# Editing a nanobody against a bacterial YtfJ family protein

The starting design is a 125-residue nanobody that sits against helices and loops of a bacterial YtfJ family protein, using all three CDRs.

Target: MKHLVLTLALLPTLALAHNIKESAQVPLVNISDKGELVLKEKEISYQPWQSKVLAGKVFLIQHIAGRSSAKELNAPMIEAIKAAKLPHDKYQTVTIINSNDAIWGTSGFVKSSAEDSKKEFPWSAMVLDAKGMARNAWDLAPESSAIILLDKEGKVLFAKDGQLDANNIATVMGLIKSHL

Starting design: QVQLVESGGGLVQAGGSLRLACIASGRTLSKYYMAWFRQAPGKEREFVAAITKSGDSTYYGESVKGRFTISRDNAKNTVYLQMNRLKPEDTAVYFCAALRDGFIDPGPNQNADFWGQGTQVTVSS

Backbone model:
Amino acid sequence: MKHLVLTLALLPTLALAHNIKESAQVPLVNISDKGELVLKEKEISYQPWQSKVLAGKVFLIQHIAGRSSAKELNAPMIEAIKAAKLPHDKYQTVTIINSNDAIWGTSGFVKSSAEDSKKEFPWSAMVLDAKGMARNAWDLAPESSAIILLDKEGKVLFAKDGQLDANNIATVMGLIKSHL
Amino acid sequence: QVQLVESGGGLVQAGGSLRLACIASGRTLSKYYMAWFRQAPGKEREFVAAITKSGDSTYYGESVKGRFTISRDNAKNTVYLQMNRLKPEDTAVYFCAALRDGFIDPGPNQNADFWGQGTQVTVSS
């Protein structure tokens, strides 16, 4: 009786309520295991990262579980960003990879992929979150992807935990352009 | 475009072994995370194994763990699947694939950029 409700879990649903509120700062989070990827002379190192650094530019945060399905969930949003060729002095994508939520035994693949991405796109901000600190601080859904857009003061313009549809992507792109 | 070609399939008795190879034309495989998939008739494609660009990490589907070994020889631009202690349920078309990135999701959600044509493996009882 109670065990027969699981068949609806495959439908896209509204994500669990995240705690990210429009016109406010994101909840404070510190990530030091592993932290932000730093590329120096073709070598990757890690440094502590704090959400307090999210000011001074328009930021789009992509928070993803370290899984192929989570990365692909909002690939169209990221493709729209790439196509827009936004100025790097006014805009930045921040990718937070939750490797705590990777498929067990695959953390080496997640780490290698993050390092490859940083080498390919040295201007991008990449953060590897081995403890799930951001997911916990922001009440984000497991195994999923979230998009959070911040203005230059670090205030939330848009937040969605889950897949963005075409209307969502258009809204995010409009907000970016009007706040550069 | 990467073109992947598998070889080494065939008919083998249960308990036997086969070694599959995957070679790319026109591209260097060492730039890709590589994987093997398989598909039996009437079934969904199943993840088998994956390997990092350098070969330093591997990951296996539960049904083949301990029996199959993925490896690569980047000098020969080749990826291998050593299949030991084969069972009739291993019968399938085996595909080599170049993954989009290193994010592993060993179900139907695993993304690949390029696929080979497949090679048939048949395990008789």

Numbering is sequential along each chain, not by an antibody scheme. All structures and binding effects here are model predictions, and experiments might disagree.

Binder Y33, A50, T52, S57, Y59 and I104 surround target F109. Binder F103 nestles among target I64, R67, S68, K71, I97, V110 and S113, while binder D105 and N111 hydrogen-bond to target S69 and S68, respectively. Salt bridges join binder K53 to target D116, binder R100 to target E72, and binder D101 to target K71.

Each round edits the binder, starting from the best design so far.

## Round 1: Y59->D/G102->L

Q: What happens with an acid at 59 and leucine at 102?

A: The variant is predicted to bind far worse, with no reliable pose. Y59 lies against target G105, T106 and F109, and G102's backbone hydrogen-bonds to target S113. Lost ring packing or crowding at 102 could be responsible.

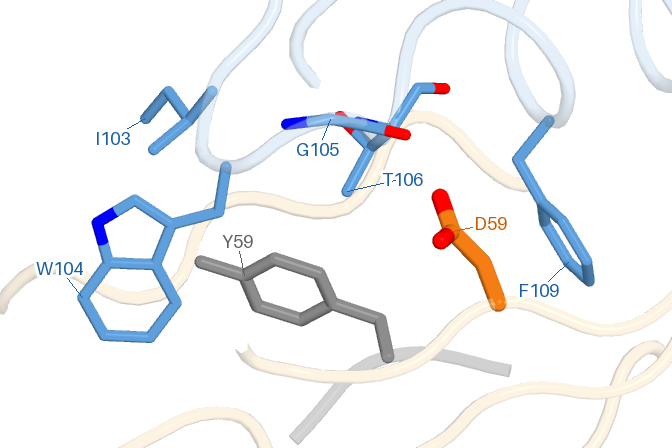
Y59->D near target I103, W104, G105, T106 and F109, with the old side chain gray, the new one orange and the target blue. The close-ups each come from a single predicted structure, whose polar contacts are dashed; the description keeps to bonds found in a majority of the models.

## Round 2: D101->S/F103->D

Q: How do serine at 101 and aspartate at 103 fare?

A: They are expected to hurt greatly, and the model cannot place the binder confidently. Serine cannot keep the salt bridge to target K71, and burying aspartate beside target I97 and V110 is probably costly.

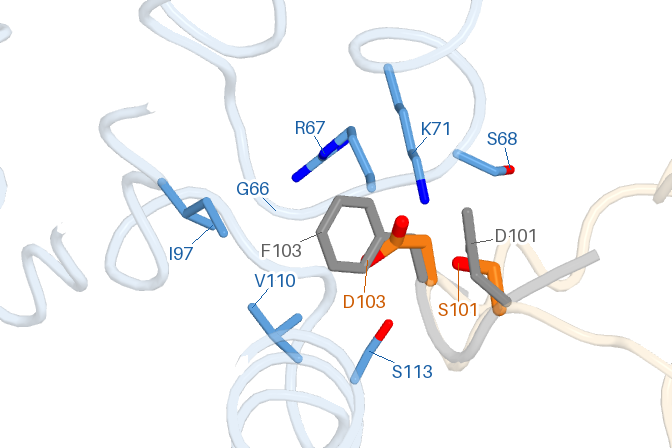
D101->S/F103->D near target R67, S68, K71, I97 and V110.

## Round 3: Y59->W/G102->A

Q: What about a larger ring at 59 and a methyl group at 102?

A: This is a much poorer predicted binder, with an uncertain pose. Even alanine may crowd the backbone's approach to target S113, though tryptophan could also fit badly.

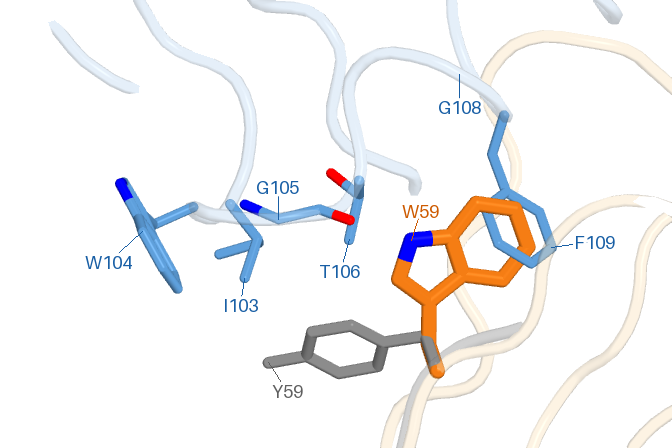
Y59->W laid onto the earlier pose, near target W104, T106 and F109.

## Round 4: D101->Y/D105->N

Q: What follows from neutralizing these aspartates?

A: It is predicted to impair binding severely. Y101 touches target K71 without a salt bridge. N105 keeps a hydrogen bond to target S69 but loses the bond to its backbone and the packing on target S68. Binder N111 also lets go of target S68 and E72, suggesting a loosened loop.

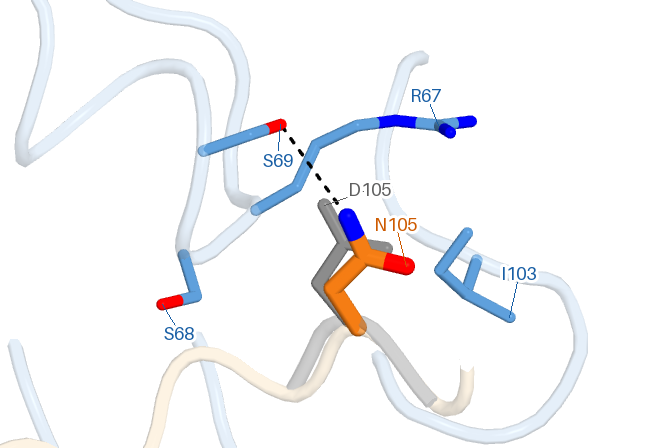
D105->N near target R67, S68, S69 and I103.

## Round 5: Y59->D/N111->S

Q: How does aspartate at 59 do alongside serine at 111?

A: The pair is computed to be unfavorable. D59 keeps tyrosine's neighbors, but S111 scarcely reaches target S68 and E72. Binder S57 and I104 leave target F109, despite new contacts with target I103 and W104. The smaller setback hints that G102->L contributes to round 1's result.

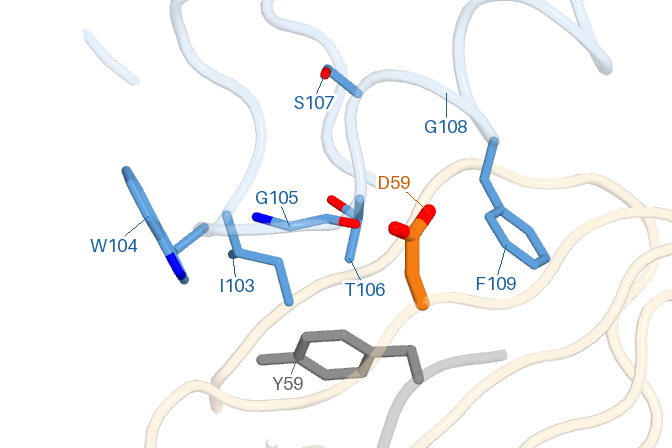
Y59->D near target W104, G105, T106 and F109.

## Round 6: Y59->R/F103->V

Q: What do arginine at 59 and valine at 103 do?

A: The design is predicted to bind much worse and has no dependable pose. Valine is hydrophobic but probably too short to fill F103's pocket, while arginine replaces the ring against target F109.

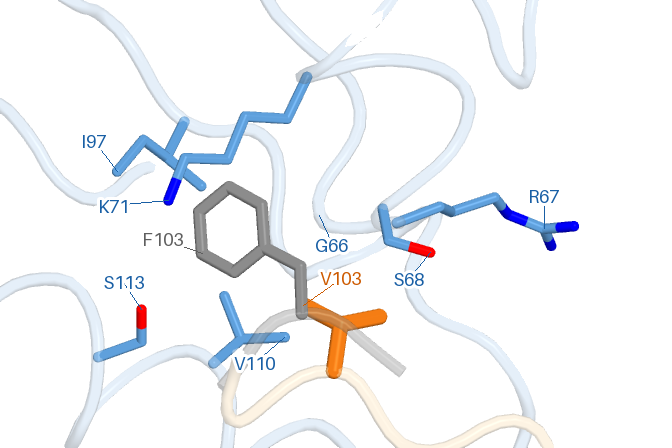
F103->V near target R67, S68, K71, I97 and V110.

## Round 7: Y59->P/R100->Y

Q: How do proline at 59 and tyrosine at 100 compare?

A: They make a poorer predicted binder. P59 touches target T106 and F109 but misses G105, and Y100 gives up the salt bridge to target E72 without a lasting replacement. Binder S57 also loses target F109, and binder F103 loses target V110.

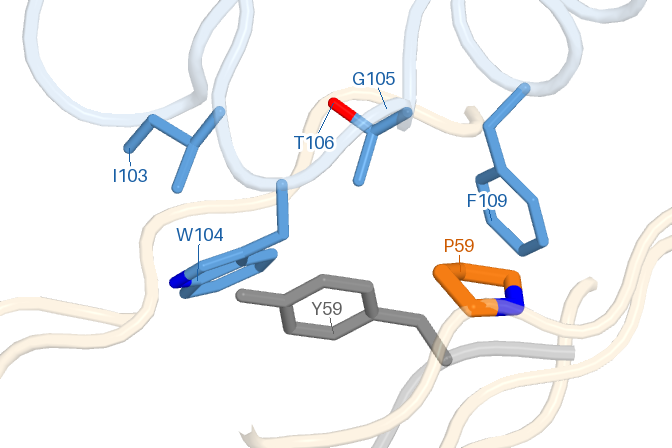
Y59->P near target G105, T106 and F109.

## Round 8: G102->V/I104->Q

Q: What comes of valine at 102 and glutamine at 104?

A: The edits are computed to be highly unfavorable. V102 loses the backbone bond to target S113, and polar Q104 only grazes target T106, abandoning F109. Nearby contacts slip too, consistent with a tight spot that suits glycine.

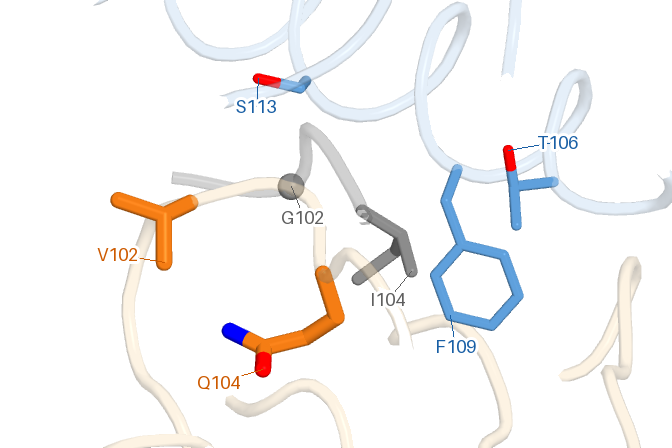
G102->V/I104->Q near target T106, F109 and S113.

## Round 9: S57->V/P106->K

Q: What happens with valine at 57 and lysine at 106?

A: The pair is expected to help, and becomes the best design so far. V57 offers target F109 a more hydrophobic partner, while K106 mostly loses proline's contact with target I103. New hydrogen bonds join binder Y59 to target W104's backbone, and binder D105 and Q110 to target S68. Removing proline may let the loop resettle, but neither edit is isolated.

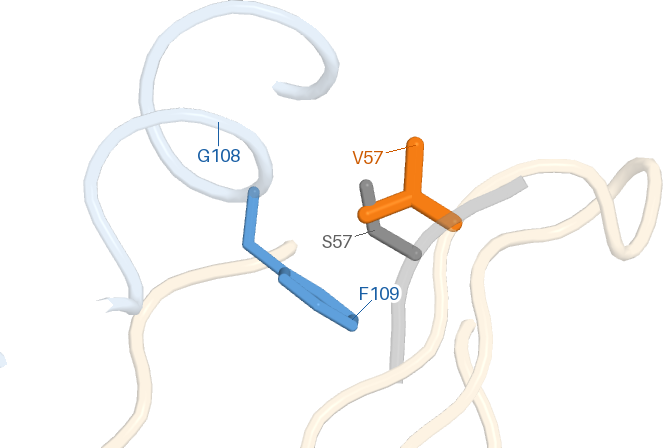
S57->V near target G108 and F109.

## Round 10: D101->T/N111->F

Q: How do threonine at 101 and phenylalanine at 111 perform?

A: They are predicted to improve binding, and both carry forward. T101 still touches target K71, so the lost salt bridge appears dispensable. F111 keeps the backbone bond to target S68 and the packing on target E72. The ring may cover more surface, though the contacts alone do not explain the gain.

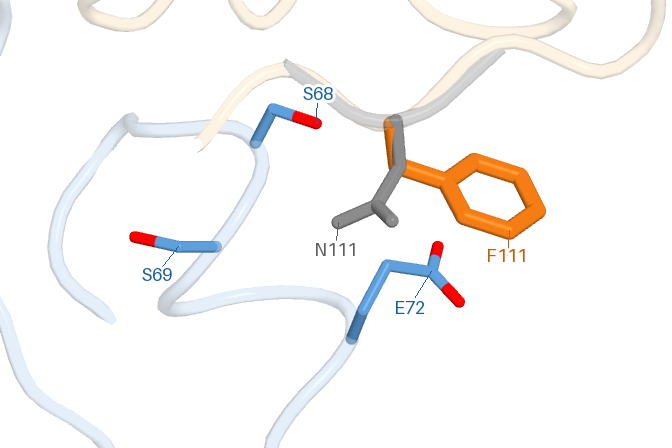
N111->F near target S68, S69 and E72.

## Round 11: T52->V/F111->N

Q: What if 52 becomes valine and 111 returns to asparagine?

A: The variant is predicted to bind worse. V52 packs against target F109 as threonine does, and N111 even adds a hydrogen bond to target S68. With round 10, this suggests the ring is preferable, although V52 may share responsibility.

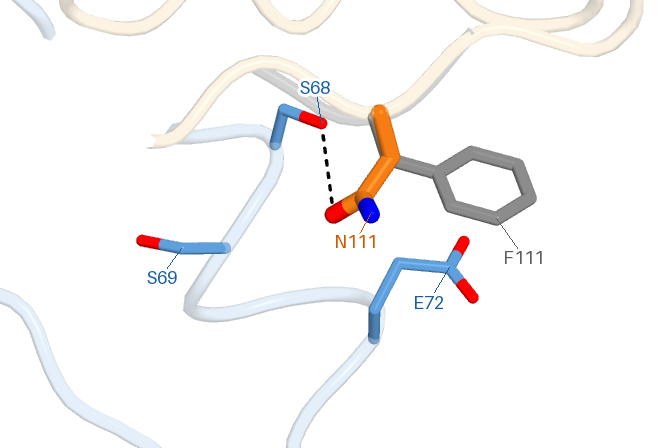
F111->N near target S68, S69 and E72.

## Round 12: T58->E/F103->S

Q: What is the effect of glutamate at 58 and serine at 103?

A: They are expected to hurt badly, leaving no trustworthy pose. T58 only brushes target F109, so emptying F103's pocket is the likelier cause.

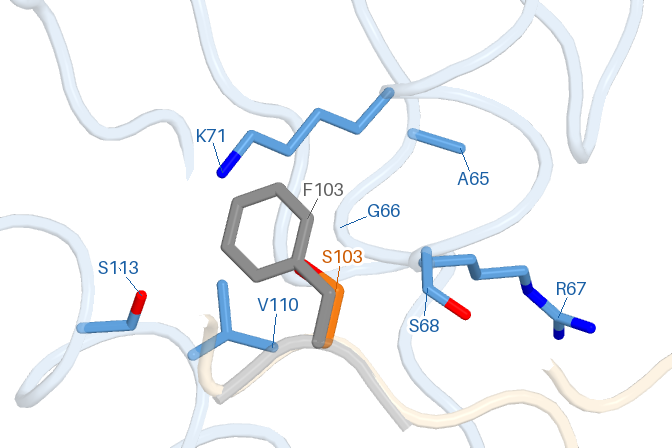
F103->S near target R67, S68, K71 and V110.

## Round 13: D105->V/Q110->L

Q: How do hydrophobic side chains fare at 105 and 110?

A: The result is a far poorer predicted binder, with no settled pose. Neither side chain can reproduce D105's hydrogen bonds to target S68 and S69, or Q110's to S68.

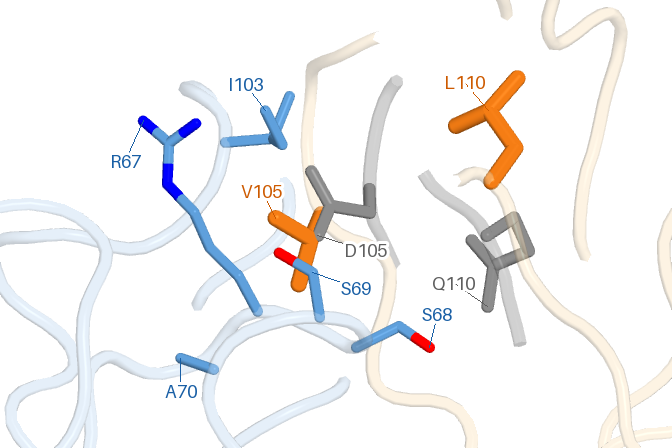
D105->V/Q110->L laid onto the earlier pose, near target S68, S69 and A70.

## Round 14: T58->Y/F103->R

Q: What about tyrosine at 58 and arginine at 103?

A: This is computed to be very unfavorable, and the pose is unreliable. T58 contributes little contact, whereas arginine at 103 would bring positive charge into a partly hydrophobic pocket bordered by target R67 and K71.

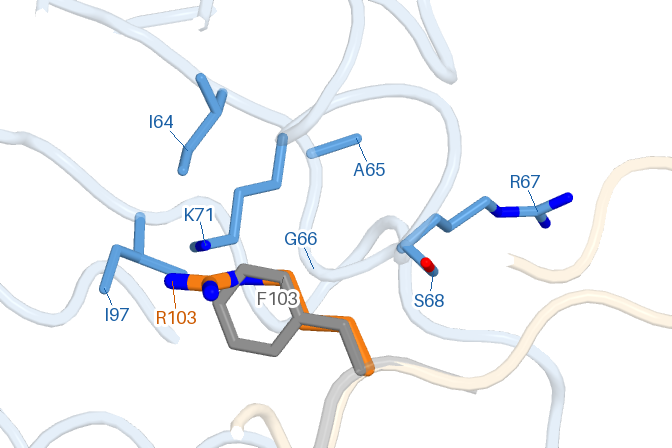
F103->R near target I64, R67, K71 and I97.

## Round 15: Y59->F/I104->T

Q: What do phenylalanine at 59 and threonine at 104 bring?

A: They are predicted to impair binding sharply, with no confident placement. F59 lacks the hydroxyl that presumably bonds to target W104's backbone, and T104 offers target T106 less hydrophobic surface. Either could matter.

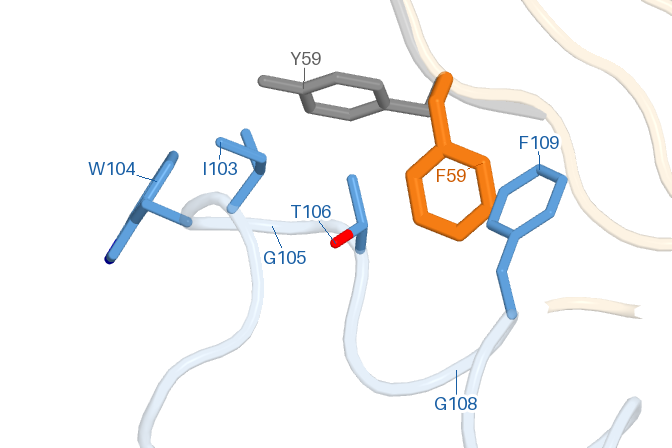
Y59->F laid onto the earlier pose, near target W104, T106 and F109.

## Round 16: T101->H/Q110->N

Q: How does histidine at 101 do with asparagine at 110?

A: The design is predicted to bind far worse. H101 adds target S68 to its contact with K71, and binder K106 reaches target I103, but the shorter N110 loses its hydrogen bond to target S68. That loss or crowding at 101 may outweigh the added packing.

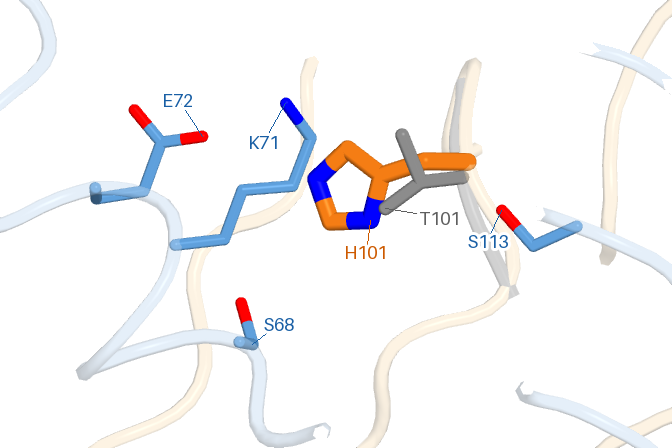
T101->H near target S68, K71, E72 and S113.

## Round 17: V57->I/R100->K

Q: What follows from isoleucine at 57 and lysine at 100?

A: This is a better predicted binder, and both edits are kept. I57 reaches target G108 as well as F109, although binder Y33 stops packing on target S113. R100 no longer holds a stable target contact, and neither does K100, so isoleucine is the more plausible contributor.

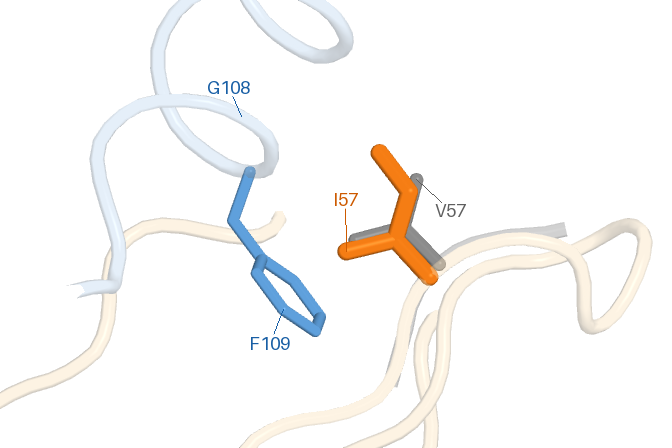
V57->I near target G108 and F109.

## The overall best design

Round 17 gives the overall best, carrying S57->I/R100->K/D101->T/P106->K/N111->F. It is predicted to bind far better than the start, with a confidently modelled interface.

Final design: QVQLVESGGGLVQAGGSLRLACIASGRTLSKYYMAWFRQAPGKEREFVAAITKSGDITYYGESVKGRFTISRDNAKNTVYLQMNRLKPEDTAVYFCAALKTGFIDKGPNQFADFWGQGTQVTVSS

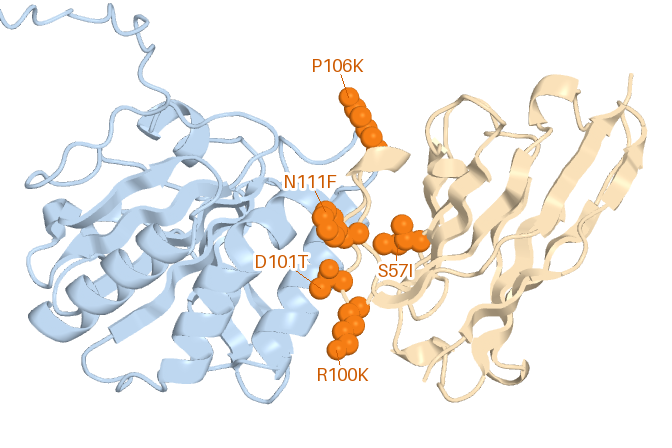
The final complex, with the target pale blue, the binder pale orange and side chains that differ from the start as orange spheres.

## What this target wants

Because the edits come in pairs, single-position preferences are inferences. The predictions favor binder F103 in the pocket by target I64, I97 and V110, with G102 bonding to target S113. Around target F109, they favor Y59, I104 and a branched hydrophobic residue at 57. Binder Y33, A50 and K53 also carry the interface, but go untested.

At target S68 and S69, the predictions favor hydrogen bonding from binder D105 and Q110, with compact T101 nearby and aromatic F111 against target E72. The starting salt bridges from binder 100 and 101 appear optional. The predictions argue against any side chain at 102, small or charged residues at 103, polar residues at 104, replacing Y59, and weakening the hydrogen bonds at 105 and 110.